# Mutating a nanobody against an LPP20-like domain

The surface this nanobody covers combines helical residues with neighbouring strands and loops. It belongs to a lipoprotein LPP20-like domain-containing protein from Gammaproteobacteria. All structures and outcomes here are computed, with each effect judged by comparing modelled interfaces, and nothing is measured.

Target: MEPESYPVLNAVGYAPIASQQGSSDSVKTIMAMKASKLDAYRELAEQVYGQRIEGQQSLSAMVVKDESLKASVEGVIRGARVIKTYPVGEDTYATELELDMQRVYDLYLTTAKPRRVKDVKYY

Starting nanobody: EVQLQASGGGLVQAGGSLRLSCAASRSISTFLLMGWYRQAPGKQRELVASITSGGSKRYPDSVKGRFAISRDNAENTVYLQMNSLKPEDTAVYYCNTVDDRLREFWGQGTQVTVSS

This is the structural model for those sequences.
Amino acid sequence: MEPESYPVLNAVGYAPIASQQGSSDSVKTIMAMKASKLDAYRELAEQVYGQRIEGQQSLSAMVVKDESLKASVEGVIRGARVIKTYPVGEDTYATELELDMQRVYDLYLTTAKPRRVKDVKYY
Amino acid sequence: EVQLQASGGGLVQAGGSLRLSCAASRSISTFLLMGWYRQAPGKQRELVASITSGGSKRYPDSVKGRFAISRDNAENTVYLQMNSLKPEDTAVYYCNTVDDRLREFWGQGTQVTVSS
Repeated sequence: MEPESYPVLNAVGYAPIASQQGSSDSVKTIMAMKASKLDAYRELAEQVYGQRIEGQQSLSAMVVKDESLKASVEGVIRGARVIKTYPVGEDTYATELELDMQRVYDLYLTTAKPRRVKDVKYY
Repeated sequence: EVQLQASGGGLVQAGGSLRLSCAASRSISTFLLMGWYRQAPGKQRELVASITSGGSKRYPDSVKGRFAISRDNAENTVYLQMNSLKPEDTAVYYCNTVDDRLREFWGQGTQVTVSS
């Protein structure tokens, strides 16, 4: 029995500190941390939706006509693991996210496609 | 409502060290960020150190390598260790914090004076 290998996606988002709204560097720093996380989720979503789940069809094409799959994929993306949030230089904050595509494949197998238990392999 | 009490200032010769303390009236584990600022007469208040709840620290180039911020959650206190002090570090030092509703709280200042 061969194990299946799924890619682990990493995304990094960035945001400036000084241009944020806020009364002080302290408030602006918090705003930049939040903005960097949003930017990281945007980057991660682009990577996830670019994946090919079955054949040559990208996930982005598959969700156009399947709102349930889209909502489920969005839930997995929002649950991505935050690796770290850290400053870069004097004016930038960054957030790094990680997502195991196995979570998206598992979702697809259980929600979008008729059950094909014979096609699913476990260790 | 959070009260912050800054202490540890004083007069020190150039090259010396001081440690400032900022004691909070409630658990500092509930804050998103705690920071130290300074203001010299006739100048704008400036950040000298900050630490986030995740432990990330920031310093401007003017104090990097000489100042170190740290926190002690058990004592509800944030510290600023200031080494290799220079006359240009003379200022009133203020601590502040930002909670999860983005409310900002400031302590009263503590005077640091560095003589030549």

Numbering is sequential along each chain rather than by an antibody scheme. Each trial mutates the working design, the best binder so far, beginning with the starting nanobody.

## Trial 1: L33D+S56L+V98L

How does L33D+S56L+V98L affect complex formation?

Prediction: Complex formation is expected to be strongly disfavoured, and no reliable pose emerges. Binder L33 (CDR1) rests on target S26, T29 and I30, and binder V98 (CDR3) on S26 and I30. Binder S56 (CDR2) only grazes the target. Burying aspartate's charge at 33 is plausibly costly, though either new leucine may contribute.

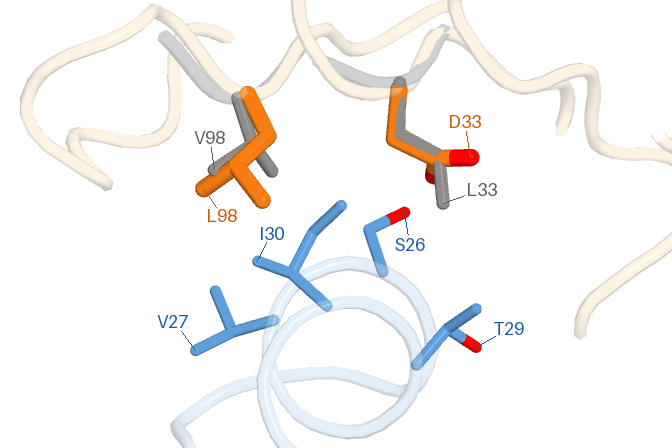
L33D and V98L overlaid on the earlier pose near target S26, T29 and I30, with old side chains gray, new ones orange and target residues blue. Each close-up shows one of several predicted models, with close polar atoms joined by dashes; a bond that most other predictions lack is treated as absent in the text.

## Trial 2: L32S+L33F+R58S

If L32S+L33F+R58S were made, would predicted binding suffer?

Prediction: Yes, it would. The new CDR1 residues keep their predecessors' partners, including target I30. In CDR2, however, R58 forms a salt bridge with target D25, hydrogen-bonds to T29 and the E90 backbone, and packs against I17 and P87. Short, neutral serine keeps none of this, the likeliest cause.

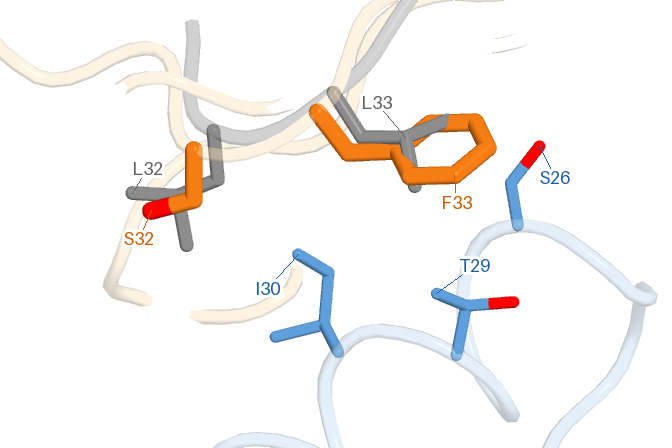
L33F and L32S beside target S26, T29 and I30.

## Trial 3: S56T+R103E

Is S56T+R103E a stronger or a weaker candidate?

Prediction: Weaker, the modelling suggests. Binder T56 turns a glancing contact into a hydrogen bond to the target T85 backbone and packing on Y86. CDR3 position 103 reverses charge but has no lasting contact either way. Elsewhere, binder Y37 and L102 gain contacts while L47 and E104 lose some. These changes do not clearly explain the decline.

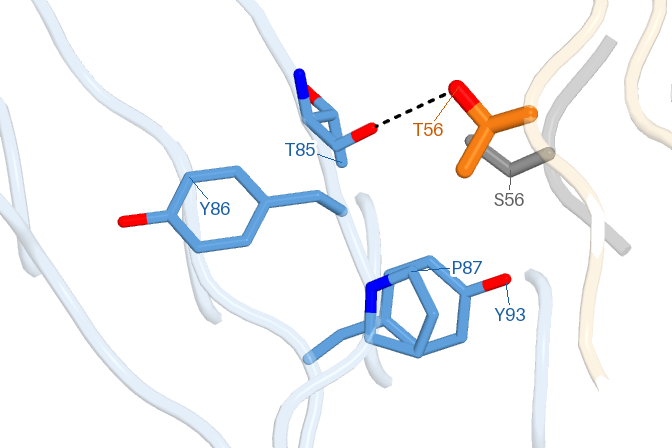
S56T beside target T85, Y86, P87 and Y93.

## Trial 4: L33F+S56L+E104T

True or false: L33F+S56L+E104T costs the nanobody some predicted binding.

Prediction: True, much is lost, and the pose becomes uncertain. Binder E104 (CDR3) hydrogen-bonds to target S23 and S24, which a shorter threonine may not reach. Since F33 is accommodated in trial 2, suspicion falls more on T104, L56 or the combination.

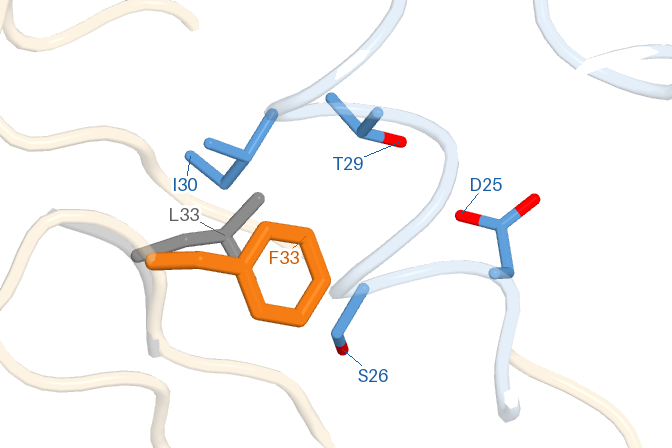
L33F overlaid on the earlier pose near target D25, S26, T29 and I30.

## Trial 5: T52V+S56D+R58Y

Does T52V+S56D+R58Y outperform the working design?

Prediction: No, it is expected to bind far less well, with no dependable pose. In CDR2, valine removes the hydroxyl of T52, which lies against target M33. Tyrosine cannot reproduce the R58 salt bridge, and D56 adds negative charge, probably a poor exchange near acidic target D25 and E90.

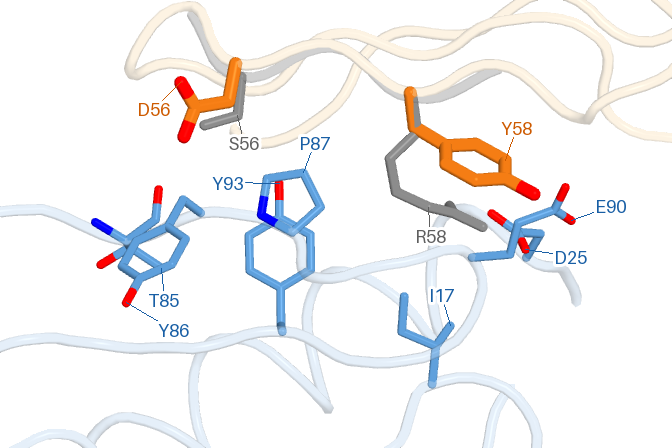
R58Y and S56D overlaid on the earlier pose near target D25, T85, E90 and Y93.

## Trial 6: T52A+S56N

What does T52A+S56N do to complex formation?

Prediction: Complex formation is expected to be favoured, and this becomes the working design. Binder A52 still touches target M33. Where serine hardly engages, binder N56 hydrogen-bonds to the target T85 backbone and to Y93, packing against both residues. Binder R58 also gains packing on Y93.

Asparagine's amide can donate and accept hydrogen bonds, which plausibly suits these strand residues, although its effect cannot be separated from that of T52A.

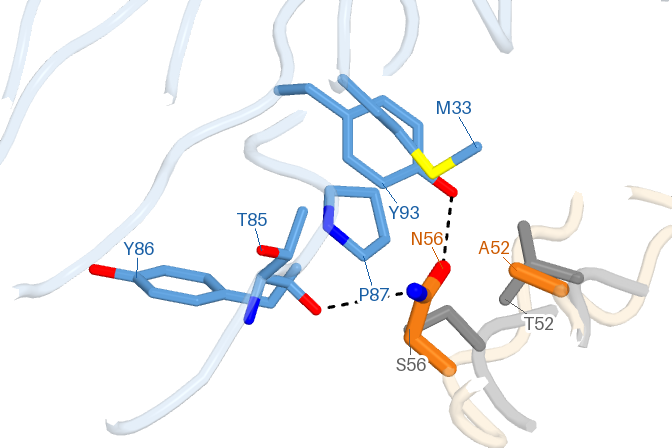
S56N and T52A with target M33, T85 and Y93.

## Trial 7: L33F+N56L+V98G

Would predicted binding suffer with L33F+N56L+V98G?

Prediction: Yes, severely, and the binder finds no convincing placement. Leucine resembles N56 in size but cannot make its side-chain hydrogen bonds. Glycine removes the binder side chain resting on target S26 and I30, while F33 adds bulk nearby. Both strand and helix contacts may be affected.

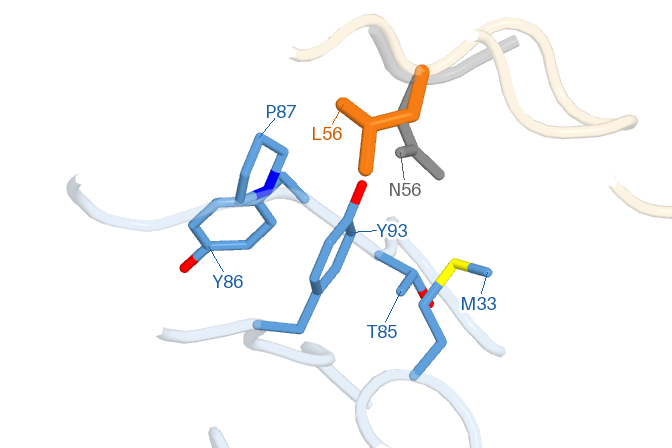
N56L overlaid on the earlier pose near target T85, P87 and Y93.

## Trial 8: L33A+N96K+L102I

Does L33A+N96K+L102I make a stronger or a weaker candidate?

Prediction: A much weaker one, with no trustworthy modelled pose. In CDR3, N96 hydrogen-bonds to target S26 and L102 leans on target I30. Lysine is long and charged for the first role, and isoleucine moves the branch point in the second. With A33 also offering less nonpolar surface, the fit to the helix probably deteriorates.

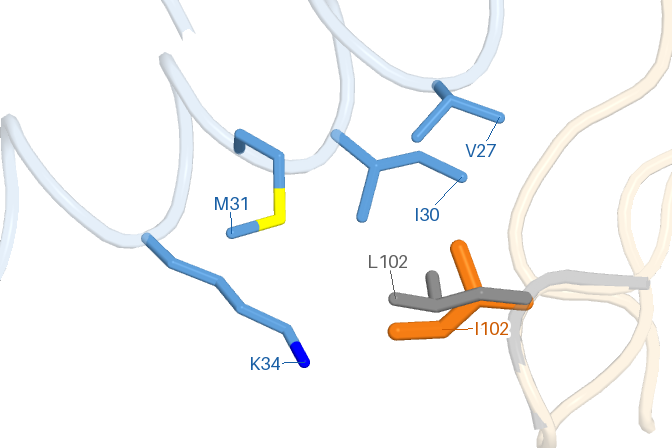
L102I overlaid on the earlier pose near target I30, M31 and K34.

## Trial 9: K57S+R58H+N96Y

True or false: K57S+R58H+N96Y reduces predicted binding.

Prediction: True, by a wide margin, and the pose is unresolved. Binder K57 (CDR2) only brushes target P87, so the other mutations look more consequential. Histidine lacks R58's reach and dependable charge for target D25, and a tyrosine replacing N96 may crowd target S26.

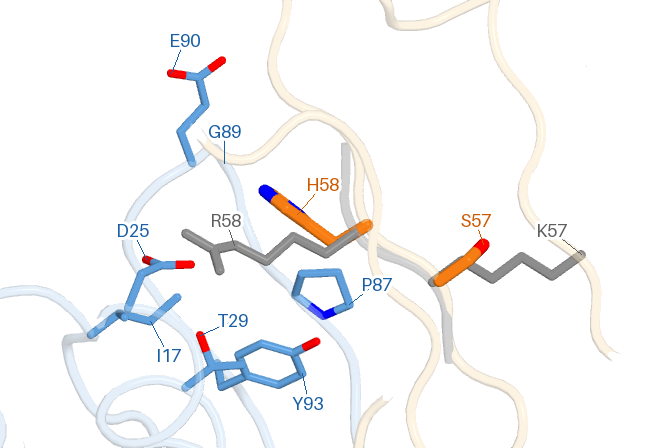
R58H and K57S overlaid on the earlier pose near target D25, T29, P87 and E90.

## Trial 10: L32F+L102I

Does L32F+L102I bind better than the working design?

Prediction: No, its computed binding is far poorer. Both new residues still touch target I30, and binder I102 also reaches target K34. Among shifts elsewhere, binder A52 loses target M33, and N56 packs on target P87 instead of T85. Reshaping the side chains around I30 may therefore disturb the seating of CDR2.

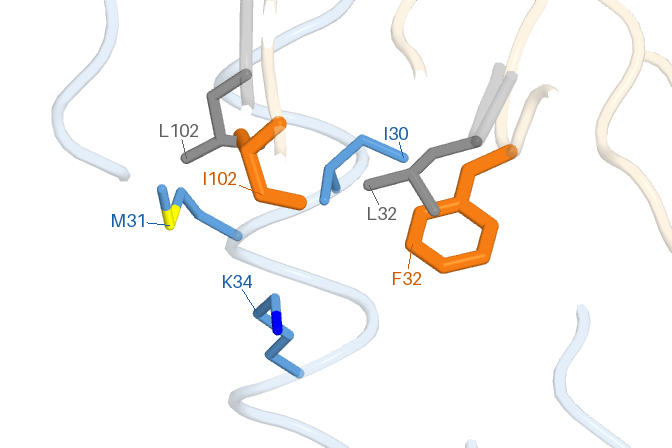
L102I and L32F beside target I30, M31 and K34.

## Trial 11: L33V+V98L+L102R

What is the effect of L33V+V98L+L102R on complex formation?

Prediction: It is expected to be heavily disfavoured, with no clear pose. All three original side chains pack against target I30. Position 33 shrinks, 98 grows and 102 gains a positive charge near target K34, which together probably spoil a close nonpolar fit.

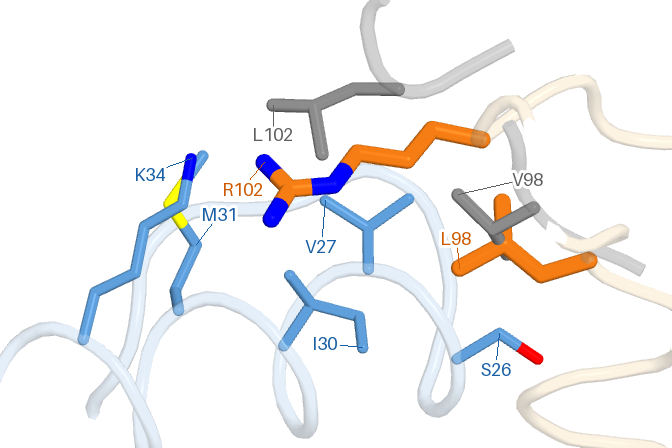
L102R and V98L with target S26, I30, M31 and K34.

## Trial 12: L33Y+A52S

If L33Y+A52S were introduced, would predicted binding suffer?

Prediction: Yes, greatly, and the placement becomes unreliable. Tyrosine puts a large ring where L33 meets target T29 and I30, and serine adds a hydroxyl beside target M33. Crowding seems the likelier problem, since the starting design accommodates a hydroxyl at 52.

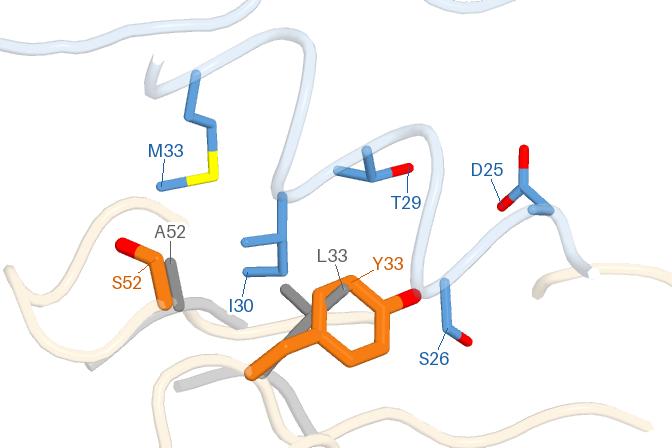
L33Y and A52S with target T29, I30 and M33.

## Trial 13: R58N+V98L

Would R58N+V98L be a stronger or a weaker candidate?

Prediction: Far weaker, by the computation, and without a settled pose. Asparagine can hydrogen-bond, but is neutral and probably too short to span target D25, T29 and E90 as R58 does. Leucine at 98 may also crowd target I30, and every variant carrying it so far fares badly.

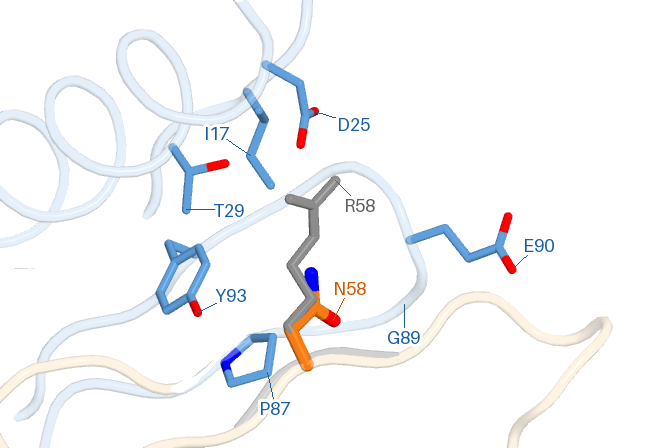
R58N overlaid on the earlier pose near target D25, T29, E90 and Y93.

## Trial 14: L33V+L102G

True or false: L33V+L102G gives up some predicted binding.

Prediction: True, a great deal. Binder V33 still meets target S26, T29 and I30, but G102 has no side chain to cover I30. The CDR2 contacts shift as in trial 10, again suggesting that packing around I30 helps position the whole binder.

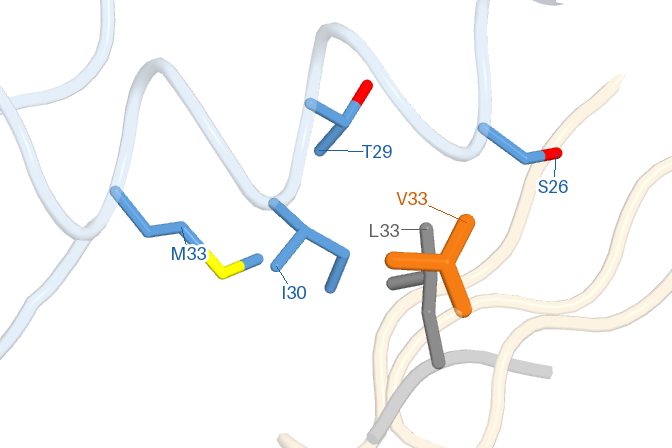
L33V beside target S26, T29, I30 and M33.

## Trial 15: L33D+N56F

Does L33D+N56F improve on the working design?

Prediction: No, it is predicted to fall far short, and no credible pose appears. Binder D33 brings charge against nonpolar target I30, while phenylalanine at 56 gives up the amide that engages target T85 and Y93. Either could account for the loss.

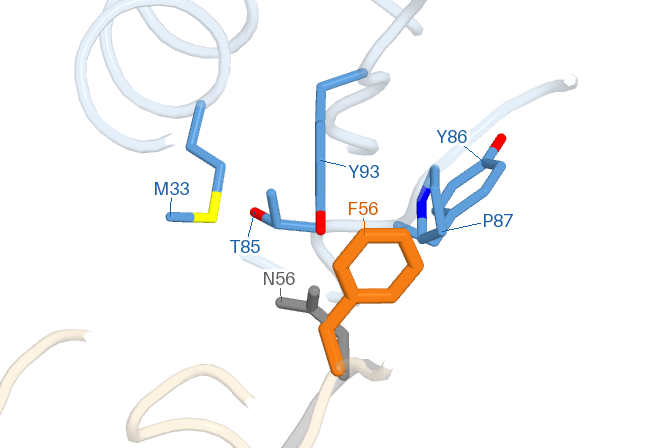
N56F overlaid on the earlier pose near target T85, P87 and Y93.

## Trial 16: S53A+G54D+K57T

How does S53A+G54D+K57T change complex formation?

Prediction: Complex formation is expected to be favoured, and these CDR2 mutations join the working design. Binder position 53 stays clear of the target, D54 newly grazes target T85, and T57 brushes P87 as lysine does. Binder E104 gains a hydrogen bond to target S26, while V98 loses its packing there. Such small changes hardly explain the gain, which might instead reflect the loop's shape or charge.

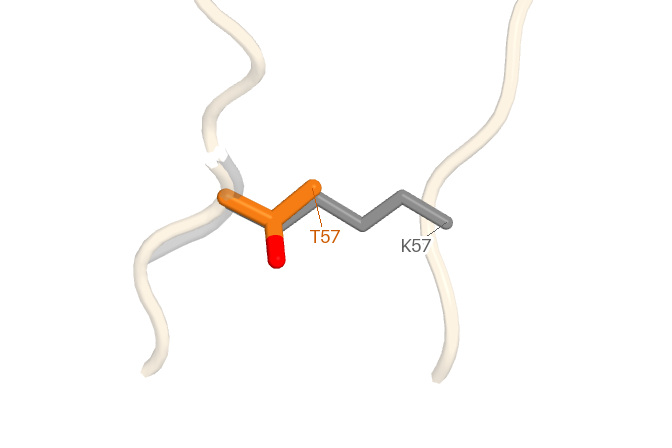
K57T, with no target residue close enough to be drawn.

## Trial 17: L32A+V98Y+L102I

Would predicted binding suffer with L32A+V98Y+L102I?

Prediction: Yes, sharply, with no well-defined pose. All three original residues contact target I30, and binder L102 also touches target M31. Alanine may leave a gap, tyrosine may overfill its space, and isoleucine changes the shape of the contact.

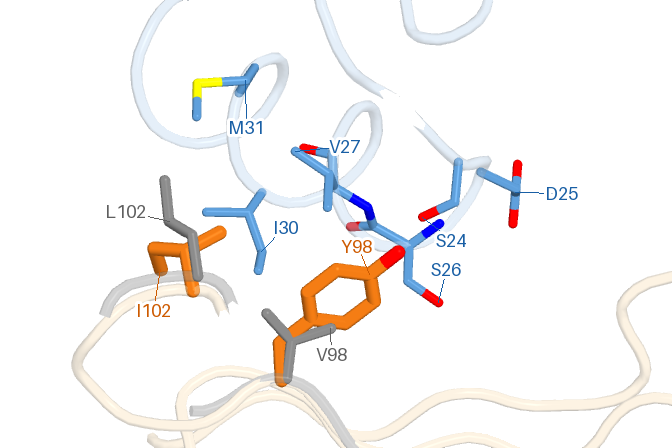
L102I and V98Y overlaid on the earlier pose near target S26, I30 and M31.

## What this target wants from a binder

The best design comes from trial 16 and carries T52A+S53A+G54D+S56N+K57T. It is predicted to bind far better than the starting nanobody, with a confidently modelled interface.

Final nanobody: EVQLQASGGGLVQAGGSLRLSCAASRSISTFLLMGWYRQAPGKQRELVASIAADGNTRYPDSVKGRFAISRDNAENTVYLQMNSLKPEDTAVYYCNTVDDRLREFWGQGTQVTVSS

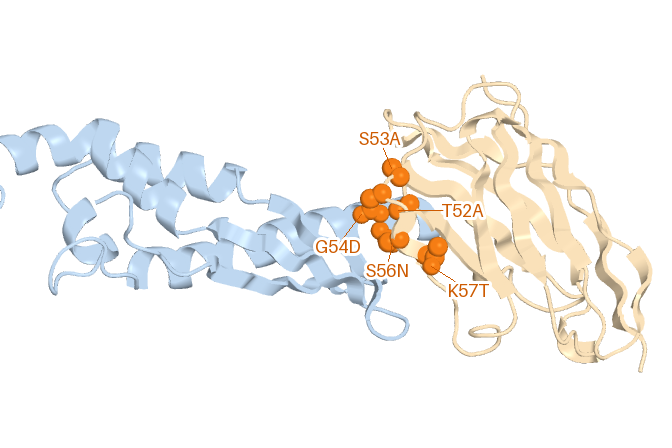
The whole final complex, with the target pale blue, the binder pale orange and side chains that differ from the start as orange spheres.

The predictions favour aliphatic side chains around target I30, supplied by binder L32, L33, V98 and L102. They also favour a long, positive arginine at binder 58, linking target D25, T29 and E90. Binder Y37, N96 and E104 provide hydrogen bonds across target S24 to S26. Gains come from CDR2: asparagine at 56 facing target T85 and Y93, paired with a small alanine at 52 against target M33, and then the peripheral trio A53, D54 and T57.

The predictions argue against adding charge, bulk or gaps around target I30, replacing binder R58 or N96, and placing large nonpolar residues at 56. Because every trial combines mutations, each of these single-position preferences remains an inference.